User: Here is the target, a DNA excision repair protein from Nocardiopsis, or possibly one domain of it: MTIWASDNRSGQVREALTMLLSQGVIDDFRIRPDEEFPFHVQVPAGLVPMTEHQAAHFALGATVAHFGRLARGGNGI

And here is the starting antibody Fv: VH: EVQLVQSGAEVKKPGASVKVSCKASGYTDEVDYMHWVRQAPGQGLEWIGGINPNTGKTKYRQKFQGRVTMTADTSTSTVYMELSSLRSEDTAVYYCARRVLIDEGDYVRTSIDVWGQGTLVTVSS VL: DVQVTQSPSSLSASVGDRVTITCRSSQSVESRNVAIDLSWYLHKPGKAPQLLIYEVSDRLSGVPDRFSGSGSGTDFTLTISSLQPEDFATYYCMQSIALTGTFGQGTKVEIK

Backbone model:
């Protein structure tokens, strides 16, 4: 359970940030696994250090917002 | 392997404009912020600004705000920098440079390590 | 705008010498809760700049291990532990904040 949850979550965050980068939703991210805040995510203020939990929450919110705009932009007109 | 090929040298008069192109070739699957940097004779490197070619988002050094415009054409993998109201102190070699993202599984990092060959712009009366 | 001041402006050194170049930023990004994005470049006449160090201390793959970076807050250092003939160049630090960048004025290293 612990290995399962830990491995899945970190990999899922990396994949989500990679997708957001490829879609132009974010402009940069970095992962430095030996740091207390290993996920560094580019927002308008700069490259913000985040925990895995913070980065997961950020990535989920940005993903939902991005695909919500695409659905409304393609269908809401 | 990504290469950046810039347009050729230009000679301009004061008050004119110049538009320098930077074409990316080779495989790249990622959106990369393209930077513009110049070096005037006897001077250091000076960052001008950058563009995200997929969103059109730009950032410019305040000194150049109002005189510089960066654009991108994703169909040709080319970005452009246009500098207007040229002065003699704008004589420089202009470089484009691309940010590269390196994914090593546990590590993900970025760096600006792909540079164009430079474009000499000479502003003279 | 962030200002970045580099010192010395030039130096002369012999092959085998230890060379130290410093870079001082006008602002610390630590008080803004953002990561430090400071890099070091080598530039030779007629060639494009070459990245050596990114994120303060990380050496780009293929860069010799005699090059090292360190620092925090507003003070950063590039060290060349044993200067080689090919290290004759001008060195620049660059700090990036929110995708904007600022170069230091450069340090010309002359081998003598």
């Amino acid at each position: 359970m612990t290995i399962w949850a830990s491995d899945n979550r970190s990999g899922q965050v990396r994949e989500a940030l990679t997708m957001l980068l490829s879609q132009g939703v974010i402009d940069d991210f970095r992962i430095r696994p030996d740091e207390e805040f290993p996920f560094h995510v580019q927002v308008p203020a700069g490259l913000v250090p985040m925990t895995e939990h913070q980065a997961a929450h950020f990535a989920l919110g940005a993903t939902v917002a991005h695909f919500g705009r695409l659905a409304r932009g393609g269908n809401g007109i | 392997e990504v290469q950046l090929v810039q347009s050729g040298a230009e000679v301009k008069k004061p008050g004119a404009s110049v538009k320098v192109s930077c074409k990316a070739s080779g495989y790249t699957d990622e959106v990369d912020y393209m930077h513009w940097v110049r070096q005037a004779p006897g001077q250091g490197l000076e960052w001008i600004g950058g563009i995200n070619p997929n969103t059109g988002k730009t950032k410019y050094r305040q000194k150049f705000q109002g005189r510089v415009t960066m654009t991108a054409d994703t169909s040709t993998s080319t970005v452009y920098m246009e500098l207007s109201s040229l002065r003699s102190e704008d004589t420089a070699v202009y470089y484009c440079a691309r940010r590269v993202l390196i994914d090593e599984g546990d590590y993900v990092r970025t760096s600006i390590d792909v540079w164009g060959q430079g474009t000499l712009v000479t502003v003279s009366s | 705008d962030v200002q970045v001041t580099q010192s010395p402006s030039s130096l002369s050194a012999s092959v085998g010498d230890r060379v130290t170049i410093t870079c001082r930023s006008s602002q610390s990004v630590e008080s803004r809760n953002v990561a430090i994005d400071l890099s070091w470049y080598l530039h030779k006449p007629g060639k494009a700049p070459q990245l050596l160090i990114y994120e303060v201390s990380d050496r780009l793959s293929g860069v010799p291990d005699r090059f090292s970076g360190s620092g925090s807050g507003t003070d950063f250092t590039l060290t060349i532990s044993s200067l080689q003939p090919e290290d004759f160049a001008t060195y620049y630090c660059m700090q990036s904040i929110a995708l904007t960048g600022t170069f230091g004025q450069g340090t010309k290293v002359e081998i003598k």

Where do they meet?

Expert: Every structure and outcome here reflects a computed view of the interface, and none is a laboratory measurement. Numbering runs sequentially along each chain, and antibody residues carry VH or VL.

The site centres on a target strand and the loop after it, D27 to D34. CDR-H3 lies along this stretch and reaches target R14 on a helix. CDR-H2 meets target D27, CDR-L2 pairs with target R30 and R32, and CDR-L1 touches target H40, G46 and L47.

User: VH V108 rests against target R14, F29 and I31, and shares a backbone hydrogen bond with I31. What does VH V108D do?

Expert: It ranks far worse, so the starting design stays. No reliable pose emerges, leaving no new contacts to read. The likely cost is burying a charge against the hydrophobic target residues F29 and I31.

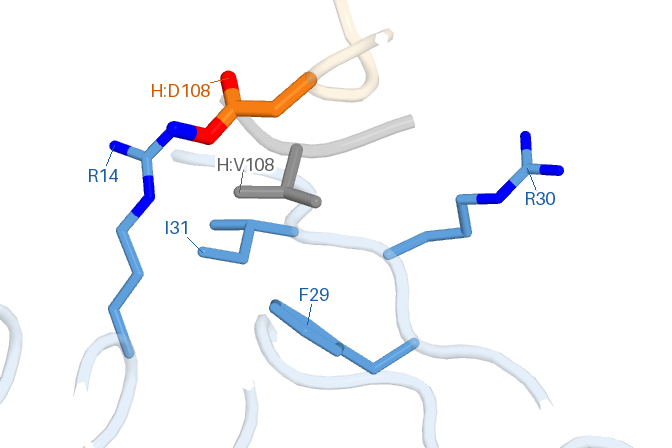
VH V108D beside target R14, F29, R30 and I31, with the old side chain gray, the new one orange and target residues blue. Only one of the repeated predictions is pictured each time, with dashes for its possible hydrogen bonds; only those that persist from model to model count as bonds in the text.

User: What about VH V31Y with VH K57H? The valine grazes target L21 and S22, and the lysine forms a salt bridge with target D27.

Expert: This mutant ranks about the same and is not kept. Neither new residue holds a steady contact, and VH Y107 loses its hydrogen bond to target D34. The contacts do not explain why these losses cost so little.

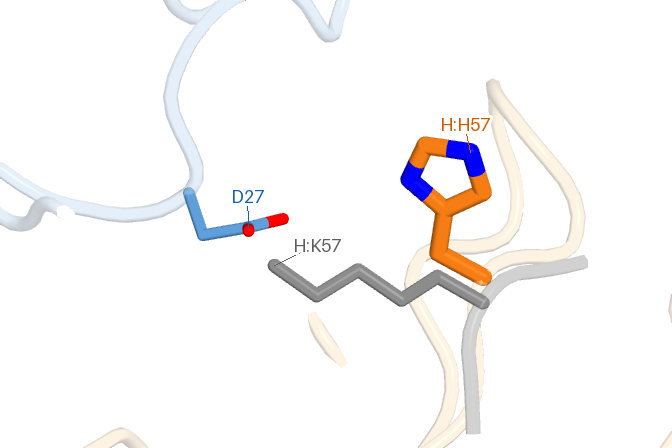
VH K57H beside target D27.

User: VH Y107 lies against target R32 and P33 and makes that bond to D34. How does VH Y107W fare?

Expert: Predicted binding hardly changes, and tyrosine stays. Tryptophan keeps the packing without the hydrogen bond, suggesting that the aromatic ring matters more than the hydroxyl.

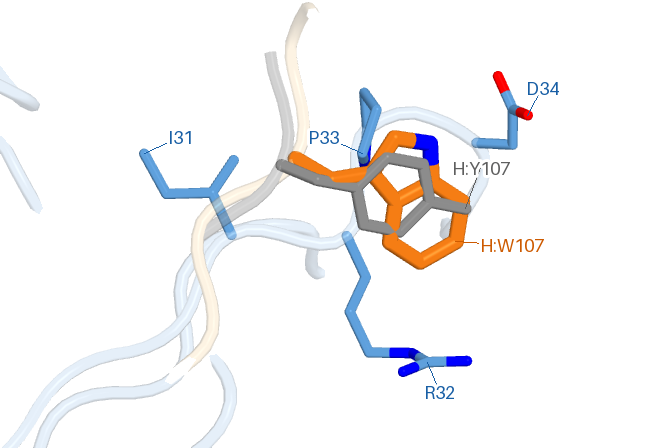
VH Y107W with target I31, R32, P33 and D34.

User: VL A35 touches target H40 and L47, pairing backbones with L47. What happens with VL A35L?

Expert: It is a far better predicted binder and becomes the best design so far. The pose shifts: leucine nestles against target D28, F29, R30 and L47, and its backbone bonds to target Q42. VL N33 takes over the pairing with target L47, VH N54 bonds to the backbone of target S22, and VH D103 gains packing against target R14.

Salt bridges from VL D37 to target R30 and from VL D58 to target R32 disappear. The larger hydrophobic side chain probably fills space that alanine cannot, and the new fit seems to outweigh those losses.

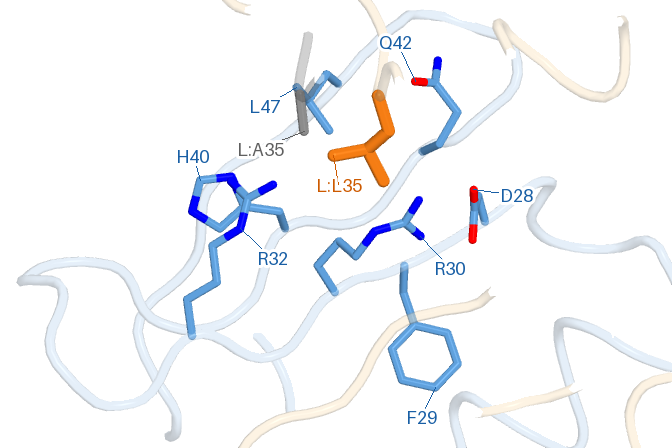
VL A35L, with the old binder laid onto the new pose, among target D28, F29, R30, H40, Q42 and L47.

User: On that design, VH N52 hydrogen-bonds to the backbone of target S22. What about VH N52R?

Expert: The edit is predicted to impair binding and is dropped. Arginine bonds to the backbone of target L21 instead. VH R99 gains a salt bridge with target D28, but VL L99 comes away from target D27. The longer side chain may disturb the surrounding fit.

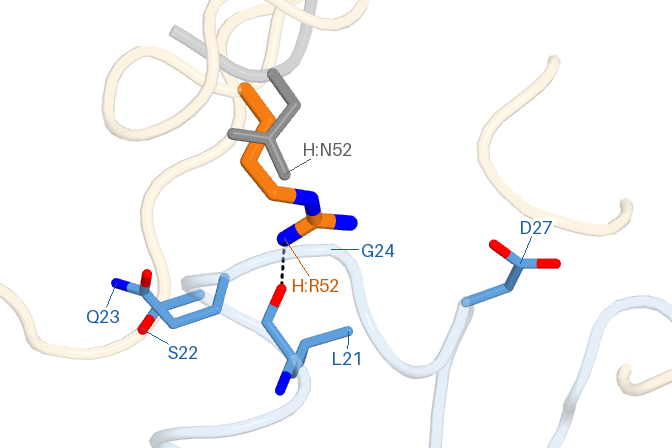
VH N52R near target L21, S22, Q23, G24 and D27.

User: And VH V31I with VH R99I? Both old residues contact target L21, and the arginine also bonds to the backbone of target D27.

Expert: This is a far poorer predicted binder, so neither edit carries forward. VH I31 still meets target L21, but VH I99 has no stable partner. Also lost are the packing of VH D103 against target R14 and of VH R109 against target R30, and the bond from VH T110 to target D28. Removing the arginine plausibly unsettles CDR-H3, though the two edits are not separated.

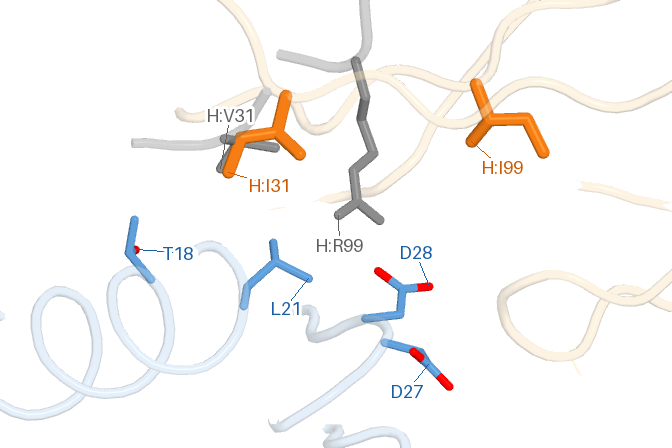
VH V31I and VH R99I with target T18, L21, D27 and D28.

User: VH D103 packs and forms a salt bridge with target R14, while VL R32 only brushes target L47. What do VH D103E and VL R32P do together?

Expert: They are predicted to improve binding, and both enter the best design so far. Each new residue makes the same contacts as the old one, so the cause is unclear. Glutamate might reach the target arginine more comfortably, or proline might stiffen CDR-L1.

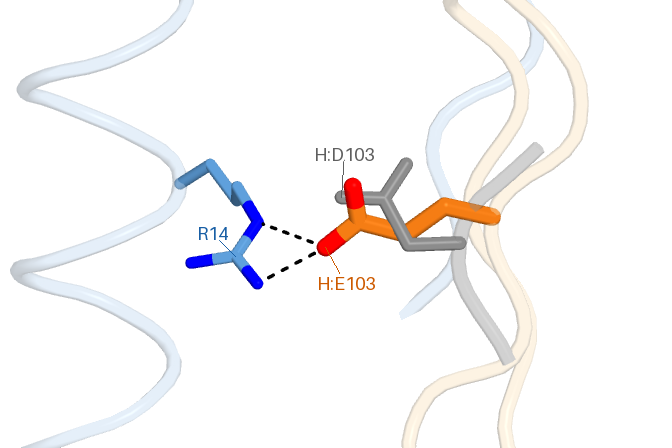
VH D103E beside target R14.

User: VH R109 leans on target R30. How does VH R109S compare?

Expert: It ranks better and becomes the best design so far. Serine hydrogen-bonds to target R30, although VH T55 loses contact with target Q23. A small polar partner probably suits that arginine better than a second positive charge does.

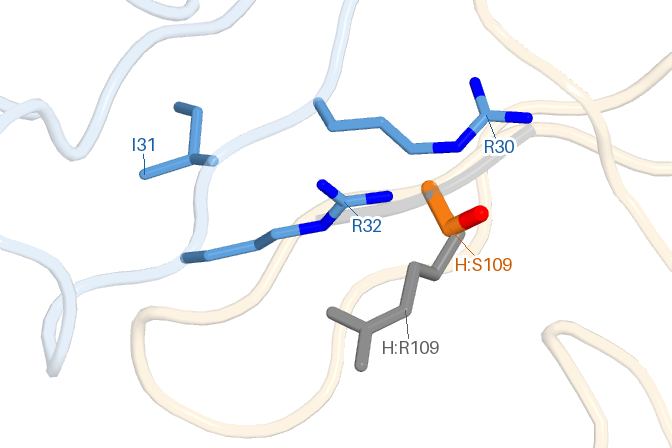
VH R109S with target R30, I31 and R32.

User: What about VH D106E with VL P32R? The aspartate sits against target P33, and the proline skims target L47.

Expert: The ranking is essentially level, and neither is adopted. Both contacts persist, and the backbone of VL N33 gains a bond to target Q42. Restoring arginine without evident cost hints that proline matters little, though the accompanying edit could mask an effect.

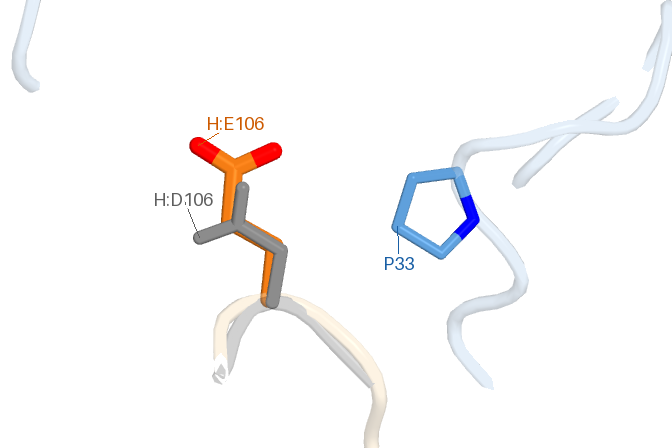
VH D106E beside target P33.

User: VL S31 makes only glancing contact with target L47. What is expected of VL S31D?

Expert: It is expected neither to help nor to hurt, so serine remains. Aspartate finds no lasting partner, probably because this position lies at the rim. The backbone bond from VL N33 to target Q42 appears again, without evident benefit.

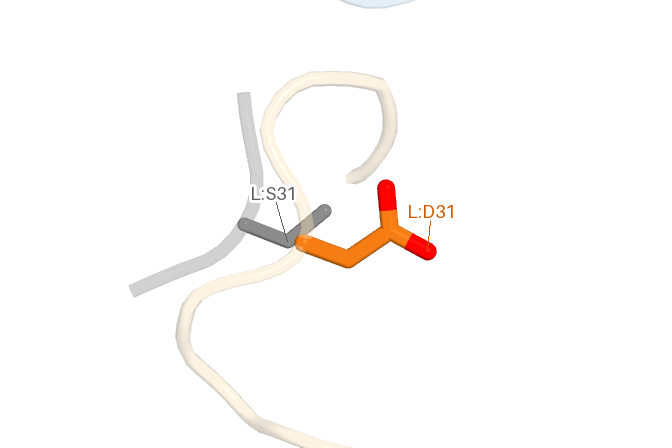
VL S31D, with no target residue close enough to draw.

User: VH E30 rests on target T18. What does VH E30M change?

Expert: The mutant ranks about level and is set aside. Methionine has no settled contact with the target, which suggests the original one contributes little.

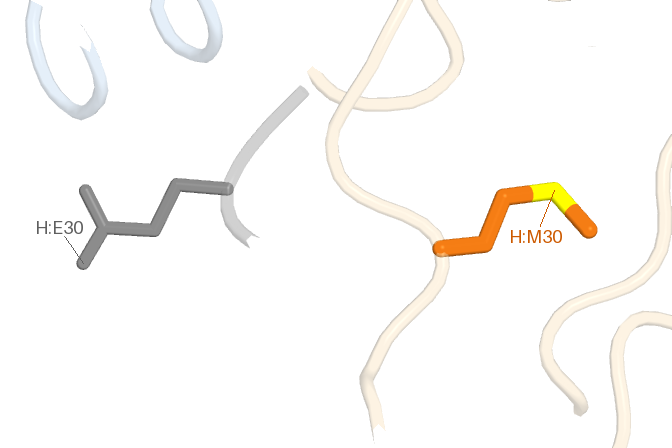
VH E30M, with the old binder laid onto the new pose and no target residue near enough to show.

User: Suppose VH V108I comes with VL S31R. The valine still meets target R14, F29 and I31, and the serine grazes target L47.

Expert: The pair is expected to hurt and is not kept. Isoleucine retains the packing and the backbone bond to target I31, arginine makes no consistent contact, and VH Y107 loses its bond to target D34. Isoleucine's shape might nudge CDR-H3, but neither edit can be blamed alone.

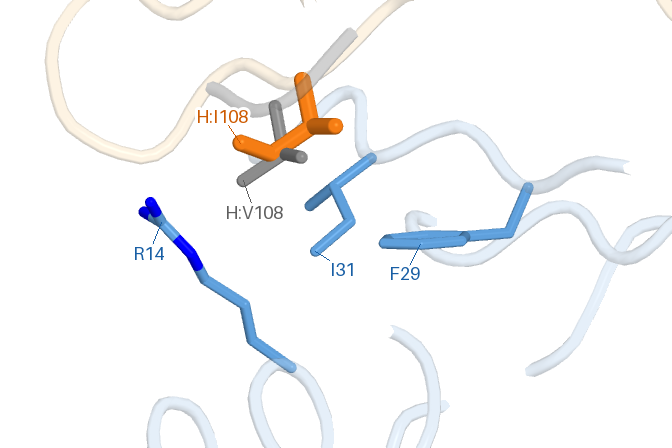
VH V108I with target R14, F29 and I31.

User: Returning to VH E30 and its contact with target T18, what about VH E30T?

Expert: Predicted binding is much the same, and glutamate stays. Threonine only brushes target S22. As with methionine, the contact with target T18 looks dispensable.

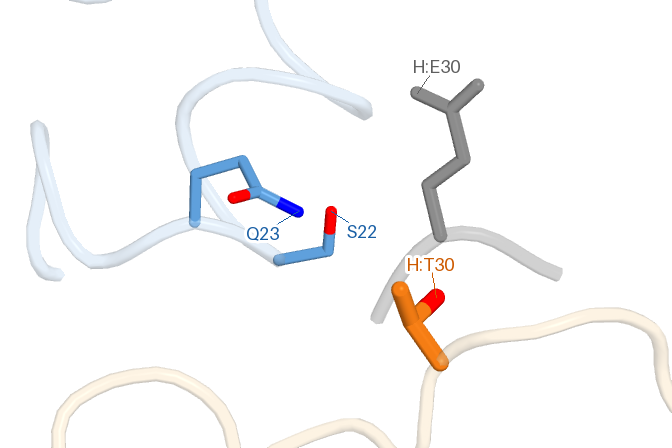
VH E30T, with the old binder laid onto the new pose, near target S22 and Q23.

User: And VL S31M, replacing the serine that skims target L47?

Expert: It is a comparable predicted binder and is not carried forward. Like aspartate and arginine here, methionine never settles on the target, so this side chain may face mostly solvent.

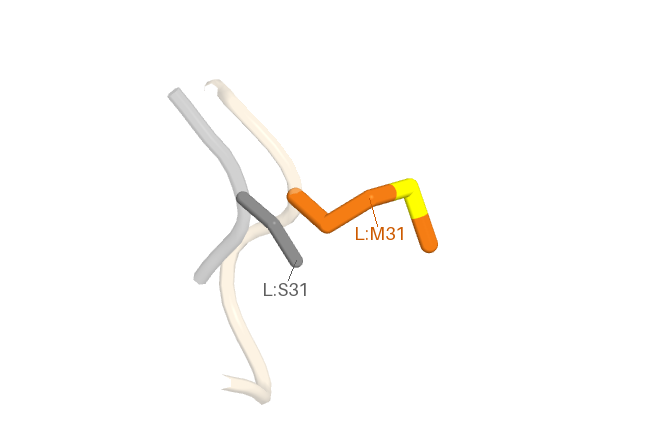
VL S31M, with no target residue within drawing range.

User: VL P32 also lies just within reach of target L47. How does VL P32A rank?

Expert: About the same, so proline stays. Alanine keeps the faint contact, and proline's rigidity seems unnecessary. That points toward VH D103E in the earlier paired gain, though only indirectly.

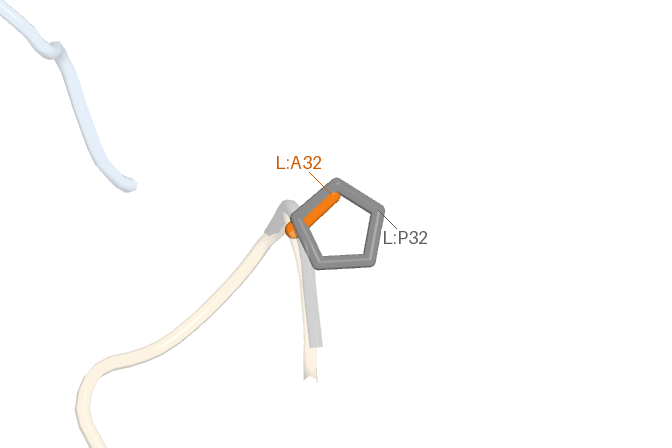
VL P32A, with no target residue near enough to appear.

User: What does VH V108F do where valine meets target R14, F29 and I31?

Expert: It leaves predicted binding roughly unchanged, and valine is retained. Phenylalanine keeps the backbone bond and the packing against target R14 and I31, but not F29, while VH E103 loses its salt bridge to target R14. The position apparently accepts a large hydrophobic group, so size alone would not explain the result for the isoleucine mutant.

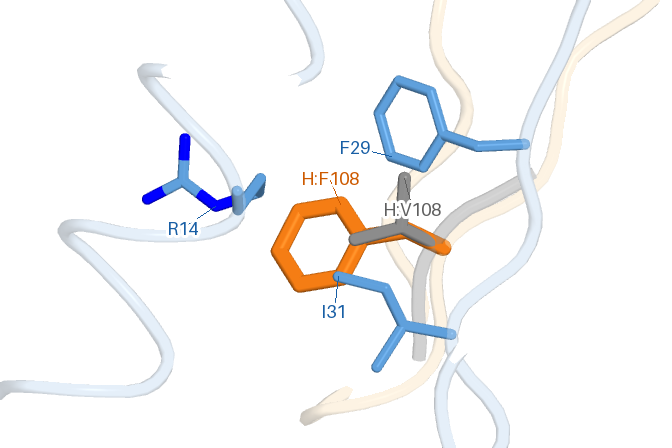
VH V108F with target R14, F29 and I31.

User: VL N33 pairs its backbone with that of target L47. What about VL N33D?

Expert: The ranking barely moves, and asparagine stays. Aspartate makes the same bond, probably because it needs only main-chain atoms.

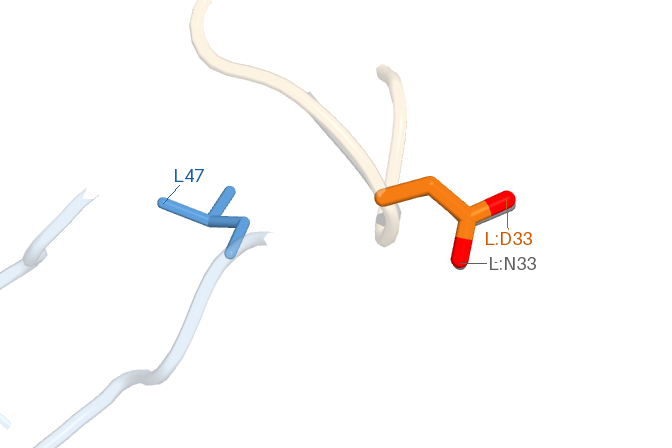
VL N33D beside target L47.

User: Which design ranks best overall?

Expert: The one carrying VH D103E, VH R109S, VL R32P and VL A35L. It is a far better predicted binder than the start, with a confidently modelled interface. Its sequence is: VH: EVQLVQSGAEVKKPGASVKVSCKASGYTDEVDYMHWVRQAPGQGLEWIGGINPNTGKTKYRQKFQGRVTMTADTSTSTVYMELSSLRSEDTAVYYCARRVLIEEGDYVSTSIDVWGQGTLVTVSS VL: DVQVTQSPSSLSASVGDRVTITCRSSQSVESPNVLIDLSWYLHKPGKAPQLLIYEVSDRLSGVPDRFSGSGSGTDFTLTISSLQPEDFATYYCMQSIALTGTFGQGTKVEIK

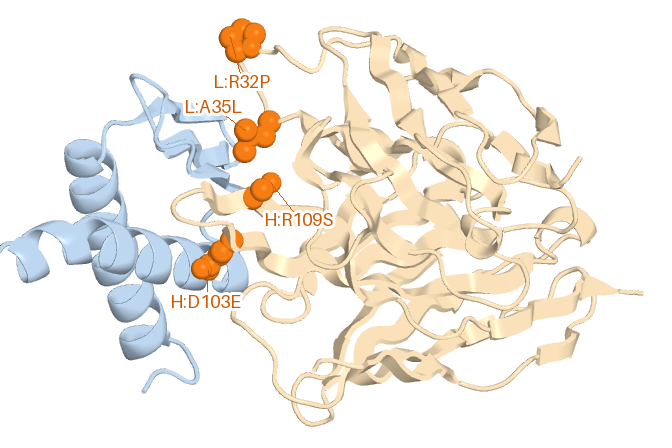
The whole final complex, with the target pale blue, the binder pale orange and side chains that differ from the start as orange spheres.

User: What does this target want from a binder?

Expert: The predictions favor hydrophobic packing along the target strand around F29, with polar partners for its charged neighbours. Leucine at VL 35 gives the clearest gain. VH 108 suits valine or phenylalanine, with its backbone bonded to target I31. Serine is preferred to arginine at VH 109, beside target R30.

The favored design also keeps VH R99 against target L21 and D27, glutamate at VH 103 facing target R14, and an aromatic ring at VH 107 over target R32 and P33. VH T110 bonds to target D28 and R30, and VL E55 pairs with target R30 and R32, though no mutant tests either.

The predictions disfavor aspartate at VH 108 and arginine at VH 52, as well as VH V31I with VH R99I and VH V108I with VL S31R. Single edits at VH 30 and VL 31 to 33 make little predicted difference.